# Fitting a minibinder to a Chromobacterium protein

How can a binder cover oily side chains while satisfying the charged and polar groups among them? That is the problem posed by this site on a phage tail assembly chaperone-like domain-containing protein from Chromobacterium. All structures and outcomes here are computed predictions, not measurements.

Target sequence: MIVYFSPSRCGFYDQDSSIRPEDAVEVTLDAYHALLDAQAAGAVIGVDDKGQPVARPKPPATLDEQAAQARLFRDELLKDALAVLDRHASQKSYGIPTTLIEEQARQWAVYAQALRDVPQQPDFPVKTTWPAKPQ

Starting binder: SRLELFTRFSQEFPALGARLGREAVERAASDEELAELIARVLEEAGPEERFRVRRFFERLAGRGGSRLYVELAERAARR

This is the structural model for those sequences.
């Protein structure tokens, strides 16, 4: 395997890659393996002043970035919980057999409220405690 | 490019990339084979990590990326 690095794409290709950028330059297999080992240890691969790949320390996520990620995941879980509750309410409203019994629906409502309260946890967003999904 | 897939995935998710191992990029004969190896590692990931992986591949697919990114996002969404 012959490995190439594109400084403009900051990406690796081999001799069989269907699309290889015009700026791609060959790197030794040993250099490629060392970069992959550094990446596995948490480094990010960047481009140095000479257009060569280099491993750099990954900057830690800011508190704002951590909070944004946690809120996105919370919103996904909440969306699913609200869909469950909406189905239950609709089934009851039209008098058709409900998928959940009332106690199960109540557990989903408690779960949804706990999700809304996640950003108010004292250690949010650095340490987030996720409520357990019902059943 | 399986090399680019491996590198992008491992940079974003170093712990999952480490479990996959660098030999995966050399052993996989195709992008599809590497994607299957990624999917197997995802089966052991927790829900928050799977959500982050799903969003990562959805973003890549939305940039006019491979159907493979769509499939990986779908695999990450399965539990």
């Amino acid at each position: 395997m012959i490995v190439y690095f594109s400084p403009s794409r900051c990406g690796f290709y081999d001799q069989d890659s269907s699309i290889r950028p015009e700026d791609a330059v060959e790197v030794t297999l040993d250099a490629y393996h060392a970069l992959l080992d550094a990446q596995a240890a948490g480094a990010v691969i960047g481009v140095d002043d000479k257009g060569q790949p280099v491993a750099r320390p990954k900057p830690p996520a800011t508190l704002d970035e951590q909070a944004a990620q946690a809120r996105l995941f919370r919103d996904e879980l909440l969306k699913d919980a609200l869909a469950v509750l909406d189905r239950h309410a609709s089934q009851k409203s039209y008098g058709i057999p409900t998928t959940l019994i009332e106690e199960q629906a109540r557990q989903w409502a408690v779960y949804a409220q706990a999700l809304r309260d996640v950003p108010q946890q004292p250690d949010f967003p650095v340490k987030t405690t996720w409520p357990a999904k019902p059943q | 490019s399986r090399l680019e897939l491996f590198t992008r995935f491992s940079q974003e998710f170093p712990a999952l990339g480490a479990r996959l191992g660098r030999e995966a990029v050399e052993r996989a004969a195709s992008d599809e084979e590497l994607a299957e190896l990624i999917a197997r590692v995802l089966e052991e990931a927790g829900p928050e990590e799977r959500f982050r992986v799903r969003r990562f591949f959805e973003r890549l697919a939305g940039r006019g990326g491979s159907r493979l990114y769509v499939e990986l996002a779908e695999r990450a969404a399965r539990r």

Each candidate edits the running best, initially this 79-residue helical minibinder. Edited residues always belong to the binder.

## 1. Leu3→Asn

Problem: Classify the effect of Leu3→Asn on binding as increased, decreased or unchanged.

Solution: Sharply decreased, in prediction. Leu3, in helix 1, nestles among target Val3, Phe12, Tyr13, Asp14 and Tyr32. With asparagine, no reliable binding arrangement emerges, probably because a polar amide suits this largely hydrophobic pocket poorly.

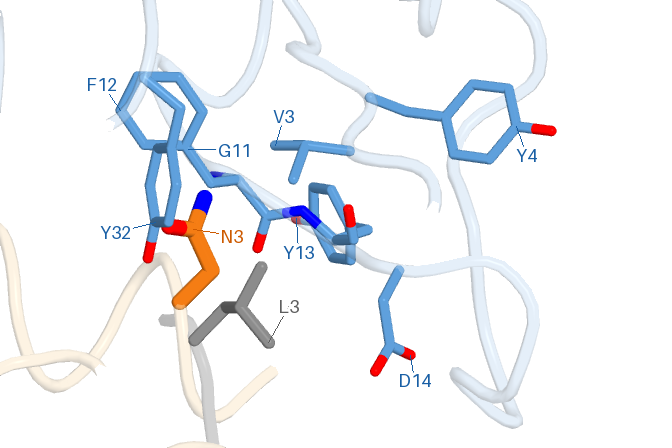
Leu3→Asn overlaid on the earlier pose, with the old side chain gray, the new orange, and target residues including Phe12 and Tyr32 blue. Here and below, any dashes link polar atoms that lie close in one sampled model; only those that persist from model to model count as bonds in the text.

## 2. Arg2→Met

Problem: With Arg2→Met, is binding tightened or loosened?

Solution: Loosened, as modelled. Arg2, in helix 1, forms a salt bridge with target Asp14. Neutral methionine cannot replace it and finds no lasting partner.

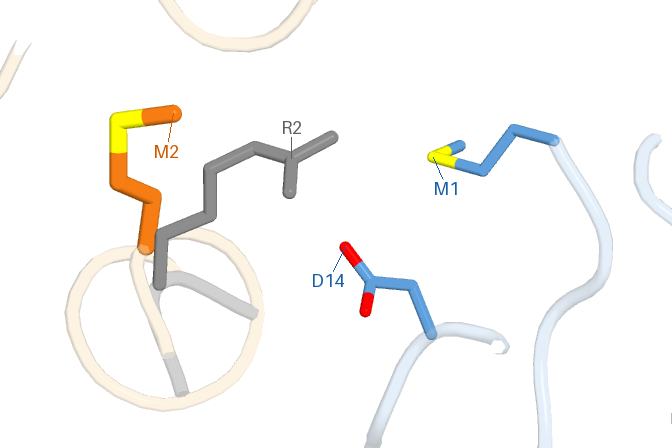
Arg2→Met with target Met1 and Asp14.

## 3. Arg2→His/Arg55→Tyr

Problem: Would Arg2→His/Arg55→Tyr be an upgrade for binding?

Solution: No, a large predicted downgrade. Histidine loses the bridge to target Asp14. In helix 5, tyrosine still touches target Leu72 but lacks arginine's hydrogen bond to target Gln69. Either loss could contribute.

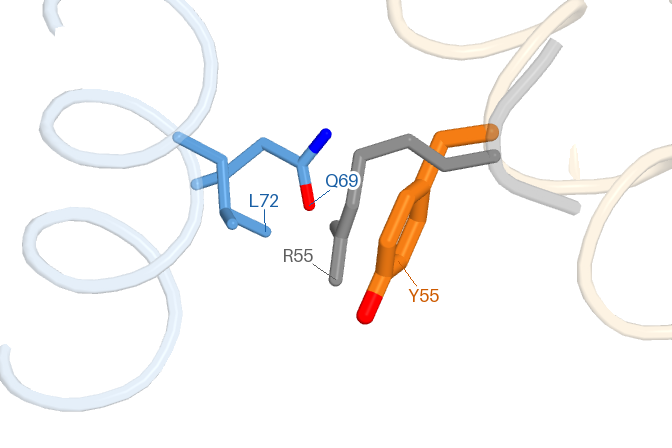
Arg55→Tyr with target Gln69 and Leu72.

## 4. Glu48→Pro

Problem: What's the binding verdict on Glu48→Pro?

Solution: Unfavorable: weaker predicted binding. Glu48, in helix 5, rests against target Phe73 and Trp130 and hydrogen-bonds to the latter. Proline keeps only the packing, suggesting that the bond matters.

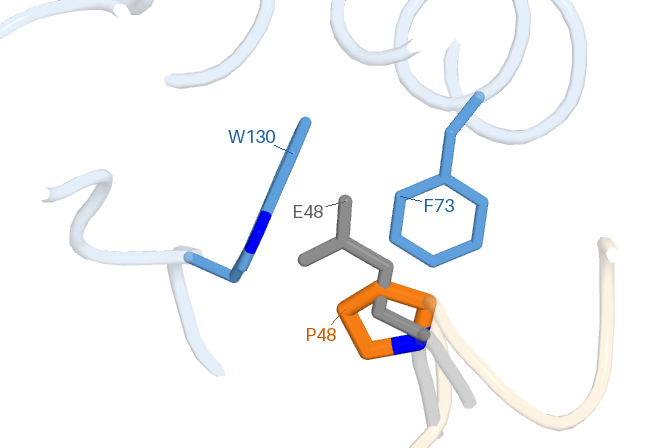
Glu48→Pro with target Phe73 and Trp130.

## 5. Gln11→Val

Problem: Would you keep or drop Gln11→Val?

Solution: Drop it; predicted binding suffers badly. Gln11, in helix 1, touches target Gln39 and Val44 and hydrogen-bonds to the backbone of target Ile45. Valine's side chain cannot make that bond, which may explain why the binder's placement becomes uncertain.

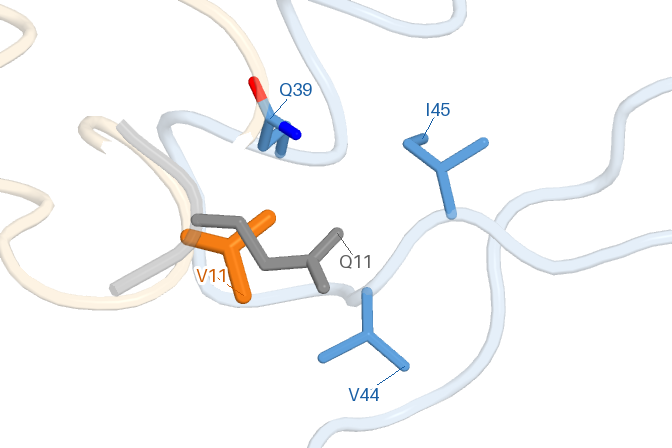
Gln11→Val with target Gln39, Val44 and Ile45.

## 6. Ala39→Arg/Glu48→Ile

Problem: Up, down or flat: binding after Ala39→Arg/Glu48→Ile?

Solution: Far down, as computed, with no convincing complex. Ala39, in helix 4, has no regular target contact to lose, while isoleucine cannot reproduce Glu48's hydrogen bond to target Trp130. Their effects cannot be separated.

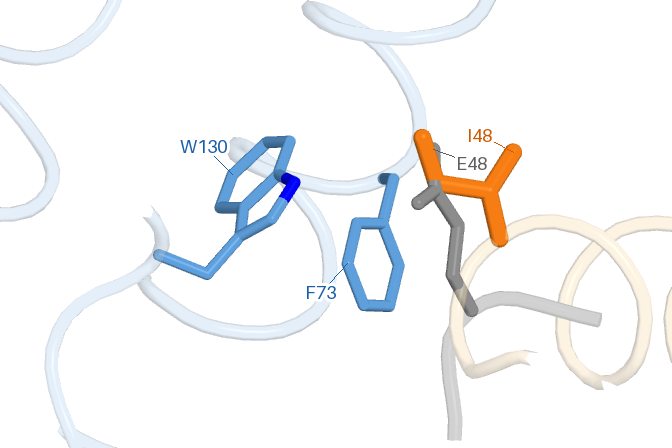
Glu48→Ile with target Phe73 and Trp130.

## 7. Phe51→Tyr/Arg55→Val

Problem: Is binding increased, decreased or unchanged by Phe51→Tyr/Arg55→Val?

Solution: Decreased, in prediction. Phe51, in helix 5, lies against target Leu72, Phe73 and Glu76; tyrosine retains only the last two. Valine gives up Arg55's contacts with target Gln69 and Leu72. Together they seem to cover this target helix less well.

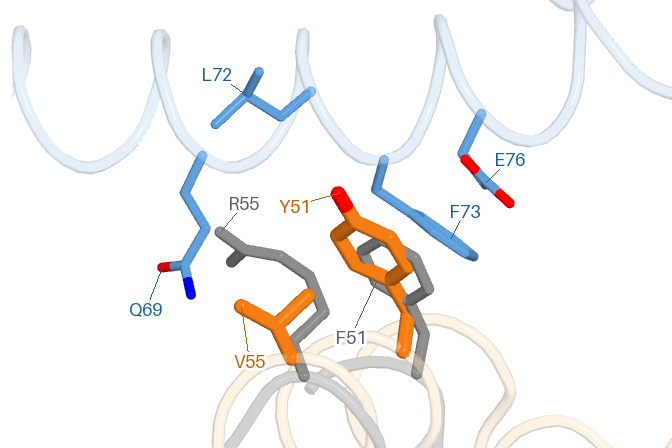
Phe51→Tyr/Arg55→Val with target Gln69, Leu72, Phe73 and Glu76.

## 8. Phe51→Gln

Problem: Does Phe51→Gln tighten or loosen binding?

Solution: It greatly loosens modelled binding. A flexible amide replaces the ring that covers target Leu72 and Phe73, and the binder no longer docks convincingly. This patch apparently needs a hydrophobic partner.

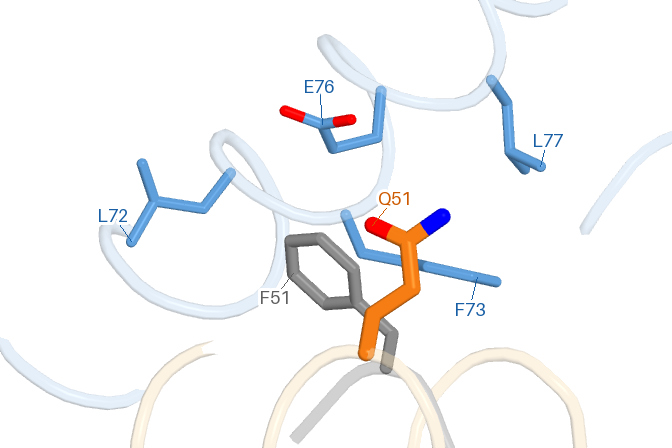
Phe51→Gln with target Leu72, Phe73, Glu76 and Leu77.

## 9. Gln11→Phe

Problem: Suppose someone swaps in Gln11→Phe. Is that an upgrade?

Solution: No, a steep predicted downgrade, with no dependable placement. Large phenylalanine fares like small valine, pointing to glutamine's hydrogen bond with the backbone of target Ile45, which neither side chain can supply.

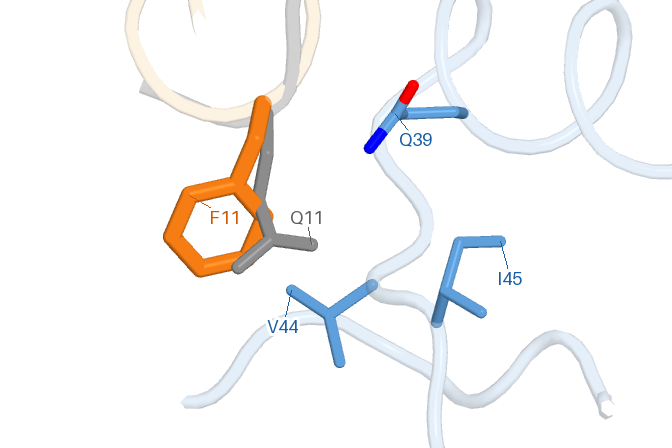
Gln11→Phe with target Gln39, Val44 and Ile45.

## 10. Glu48→Val

Problem: What's the verdict on Glu48→Val?

Solution: Unfavorable: much weaker predicted binding. Valine keeps the packing and adds target Gln69 and Ala70, but loses the hydrogen bond to target Trp130. Far away, binder Ser1, Arg2 and Leu3 each lose a contact, suggesting that the whole binder shifts.

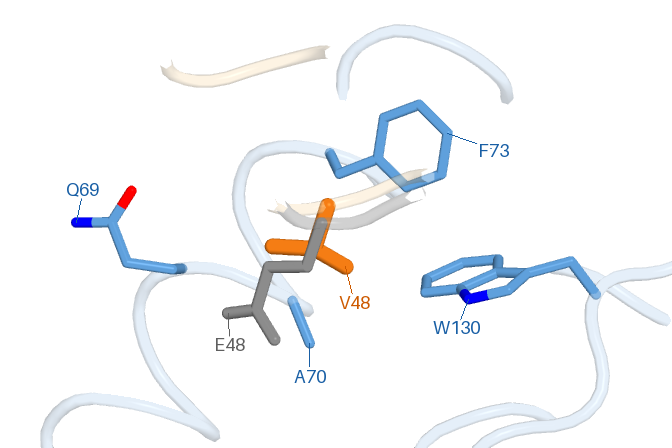
Glu48→Val with target Gln69, Ala70, Phe73 and Trp130, the old binder overlaid on the new pose.

## 11. Ser10→Leu

Problem: Would you keep or drop Ser10→Leu?

Solution: Keep it; predicted binding improves. Ser10, in helix 1, touches only target Gln39. Leucine also reaches target Leu36 and Ala40, plausibly shielding their nonpolar surfaces from water. Among other shifts, binder Glu4 gains a backbone hydrogen bond with target Phe12. This becomes the running best.

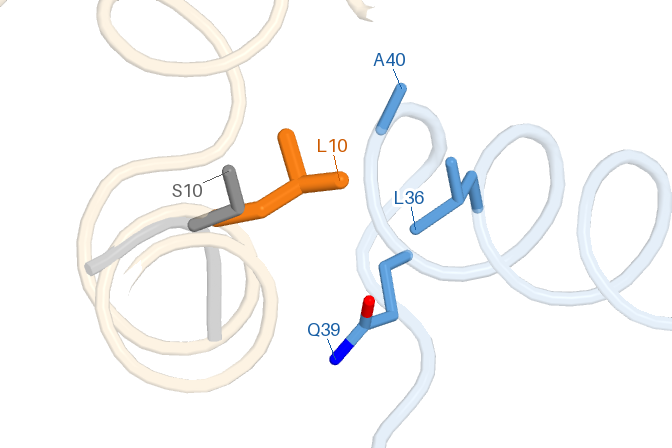
Ser10→Leu with target Leu36, Gln39 and Ala40.

## 12. Arg22→Met/Glu48→Phe

Problem: Up, down or flat: binding after Arg22→Met/Glu48→Phe?

Solution: Down, as computed. In helix 3, methionine preserves packing against target His33 and Leu36 but loses the salt bridge to target Asp37. Phenylalanine touches more of the target, yet forfeits the hydrogen bond to its Trp130. Extra packing apparently does not repay these polar losses.

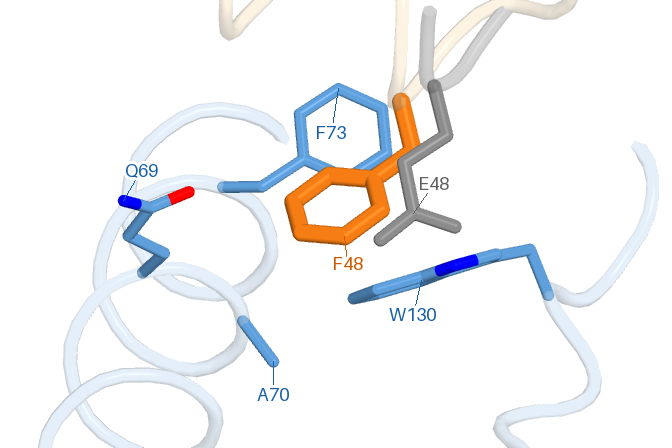
Glu48→Phe with target Gln69, Ala70, Phe73 and Trp130.

## 13. Ser1→Gln/Arg22→Val

Problem: Classify binding after Ser1→Gln/Arg22→Val as increased, decreased or unchanged.

Solution: Decreased, in prediction. At the binder's tip, Ser1 touches target Tyr13 and hydrogen-bonds to the backbone of target Phe12; glutamine meets target Ile19 instead. Valine, shorter than arginine and uncharged, keeps target Leu36 but loses His33 and Asp37. Either edit could be responsible.

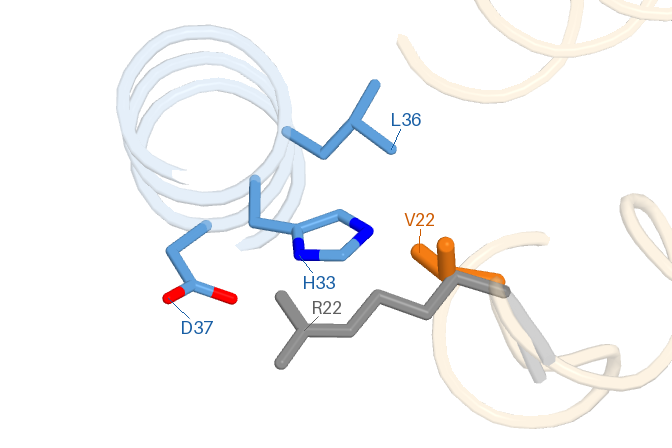
Arg22→Val with target His33, Leu36 and Asp37.

## 14. Leu10→Asn/Glu26→Tyr

Problem: With Leu10→Asn/Glu26→Tyr, is binding tightened or loosened?

Solution: Loosened, as modelled. Asparagine surrenders leucine's contacts with target Leu36 and Ala40. In helix 3, tyrosine retains Glu26's contact with target Met1 and hydrogen bond to target His33, and also leans on that histidine. Losing leucine is a plausible cause, though not isolated here.

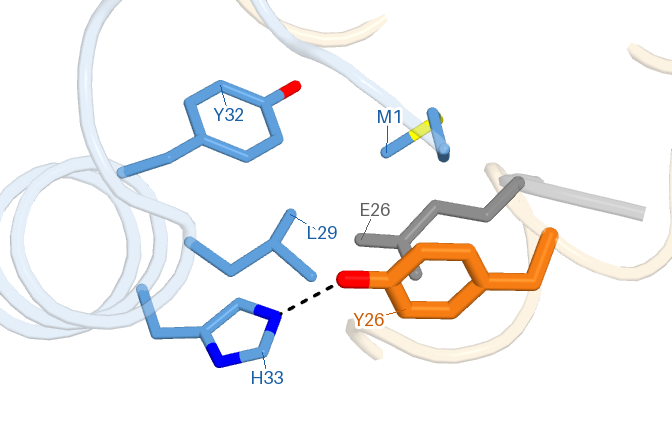
Glu26→Tyr with target Met1, Leu29, Tyr32 and His33.

## 15. Arg2→Tyr/Glu48→Pro

Problem: Would swapping in Arg2→Tyr/Glu48→Pro be an upgrade?

Solution: No, a predicted downgrade. Tyrosine loses the salt bridge to target Asp14, and proline the hydrogen bond to target Trp130. Both losses echo earlier single edits at these positions.

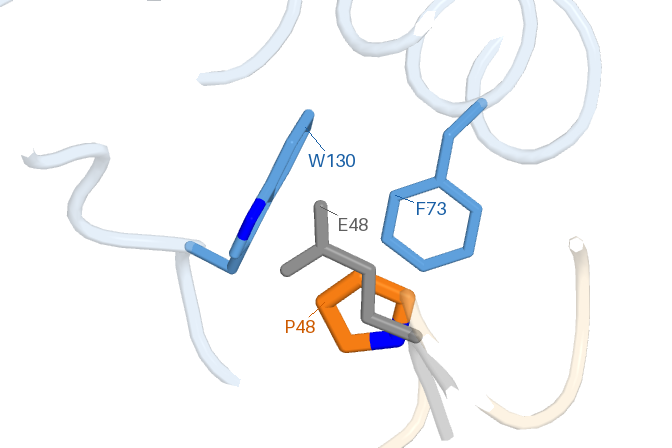
Glu48→Pro with target Phe73 and Trp130.

## 16. Glu4→Leu/Ala18→Met

Problem: What's the binding verdict on Glu4→Leu/Ala18→Met?

Solution: Favorable: stronger predicted binding. In helix 1, leucine trades a salt bridge with target Arg9 and a hydrogen bond to target Tyr13 for packing against target Gly11 and Tyr13. The backbone bond to target Phe12 survives. In helix 2, methionine settles against target Ala40, which alanine only grazes. Added nonpolar contact probably helps, though neither edit earns sole credit. Both join Leu10 in the running best.

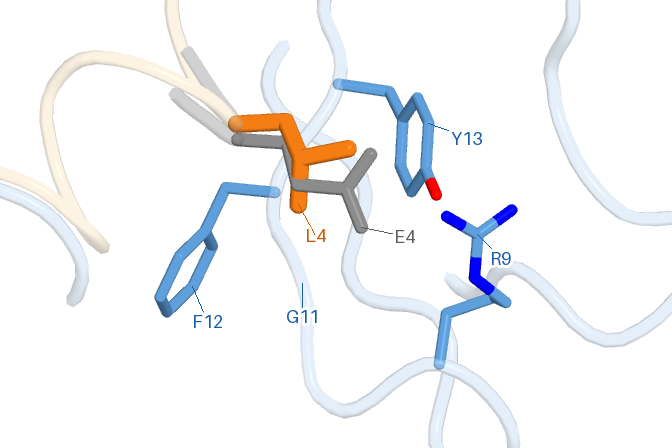
Glu4→Leu with target Arg9, Gly11, Phe12 and Tyr13.

## 17. Ser1→Val/Leu3→Tyr

Problem: Would you keep or drop Ser1→Val/Leu3→Tyr?

Solution: Drop it; predicted binding suffers greatly. Position 1 moves from target Tyr13 to Ile19. Tyrosine keeps all of Leu3's neighbors, so the pocket contacts do not explain the fall. Binder Gln11 does lose its bond to target Ile45, perhaps because the bulkier ring displaces helix 1.

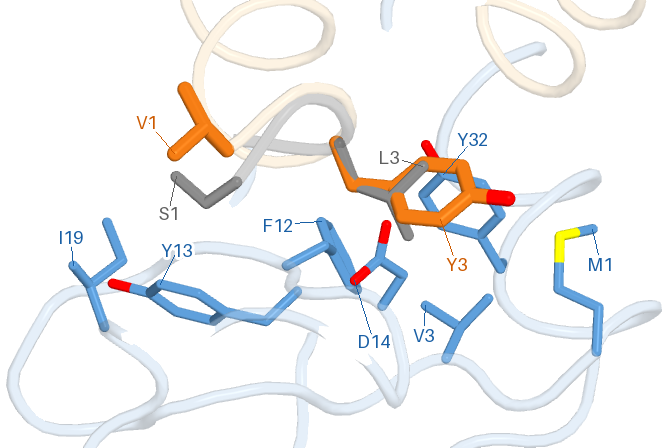
Ser1→Val/Leu3→Tyr with target residues including Phe12, Tyr13, Ile19 and Tyr32.

## 18. Glu26→Phe

Problem: Up, down or flat: binding after Glu26→Phe?

Solution: Far down, as computed. Phenylalanine spreads over target Met1, Leu29, Tyr32 and His33 but loses glutamate's hydrogen bond to that histidine. The earlier candidate with tyrosine here keeps the bond and suffers less, hinting that it matters, although other residues differ too.

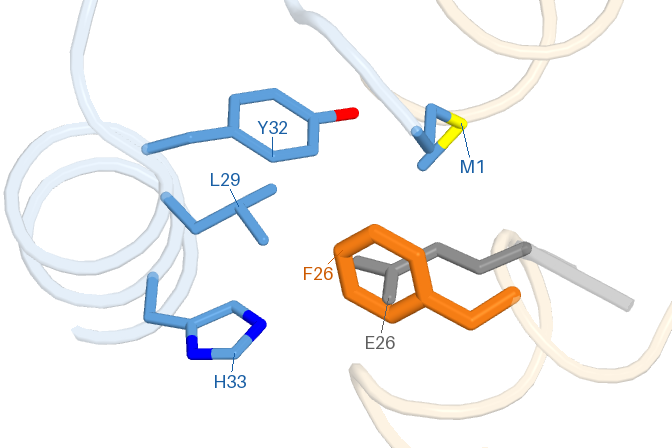
Glu26→Phe with target Met1, Leu29, Tyr32 and His33.

## What this target wants

The overall best carries Glu4→Leu/Ser10→Leu/Ala18→Met and is predicted to bind far better than the start, with a confidently modelled interface.

Final binder: SRLLLFTRFLQEFPALGMRLGREAVERAASDEELAELIARVLEEAGPEERFRVRRFFERLAGRGGSRLYVELAERAARR

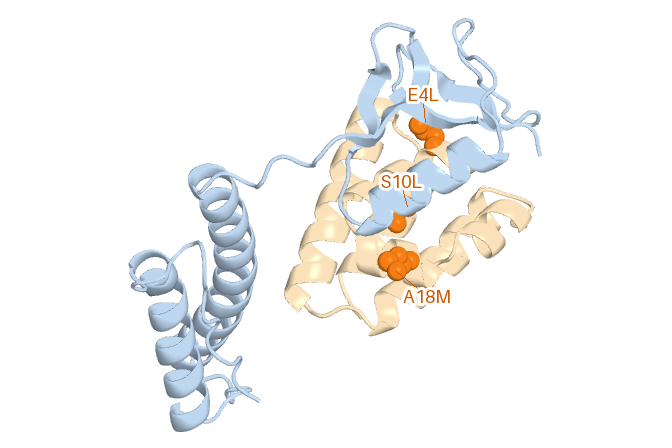
The final complex, with the target pale blue, the binder pale orange and the edited side chains as orange spheres.

The predictions favor hydrophobic anchors on the binder: Leu3 in the pocket by target Phe12 and Tyr32, Leu10 across target Leu36 and Ala40, and Phe51 against target Leu72 and Phe73. Binder Leu4 and Met18 are favored as a pair, even at the cost of a salt bridge.

They also favor specific polar partners: binder Arg2 for target Asp14, Gln11 for the backbone of target Ile45, Glu26 for target His33, and Glu48 for target Trp130. Binder Ser1, Arg22 and Arg55 seem worth retaining, though they change only alongside other edits.

By these predictions, avoid polar amides at the hydrophobic anchors, and avoid exchanging those four polar partners for nonpolar side chains, even ones that touch more of the target.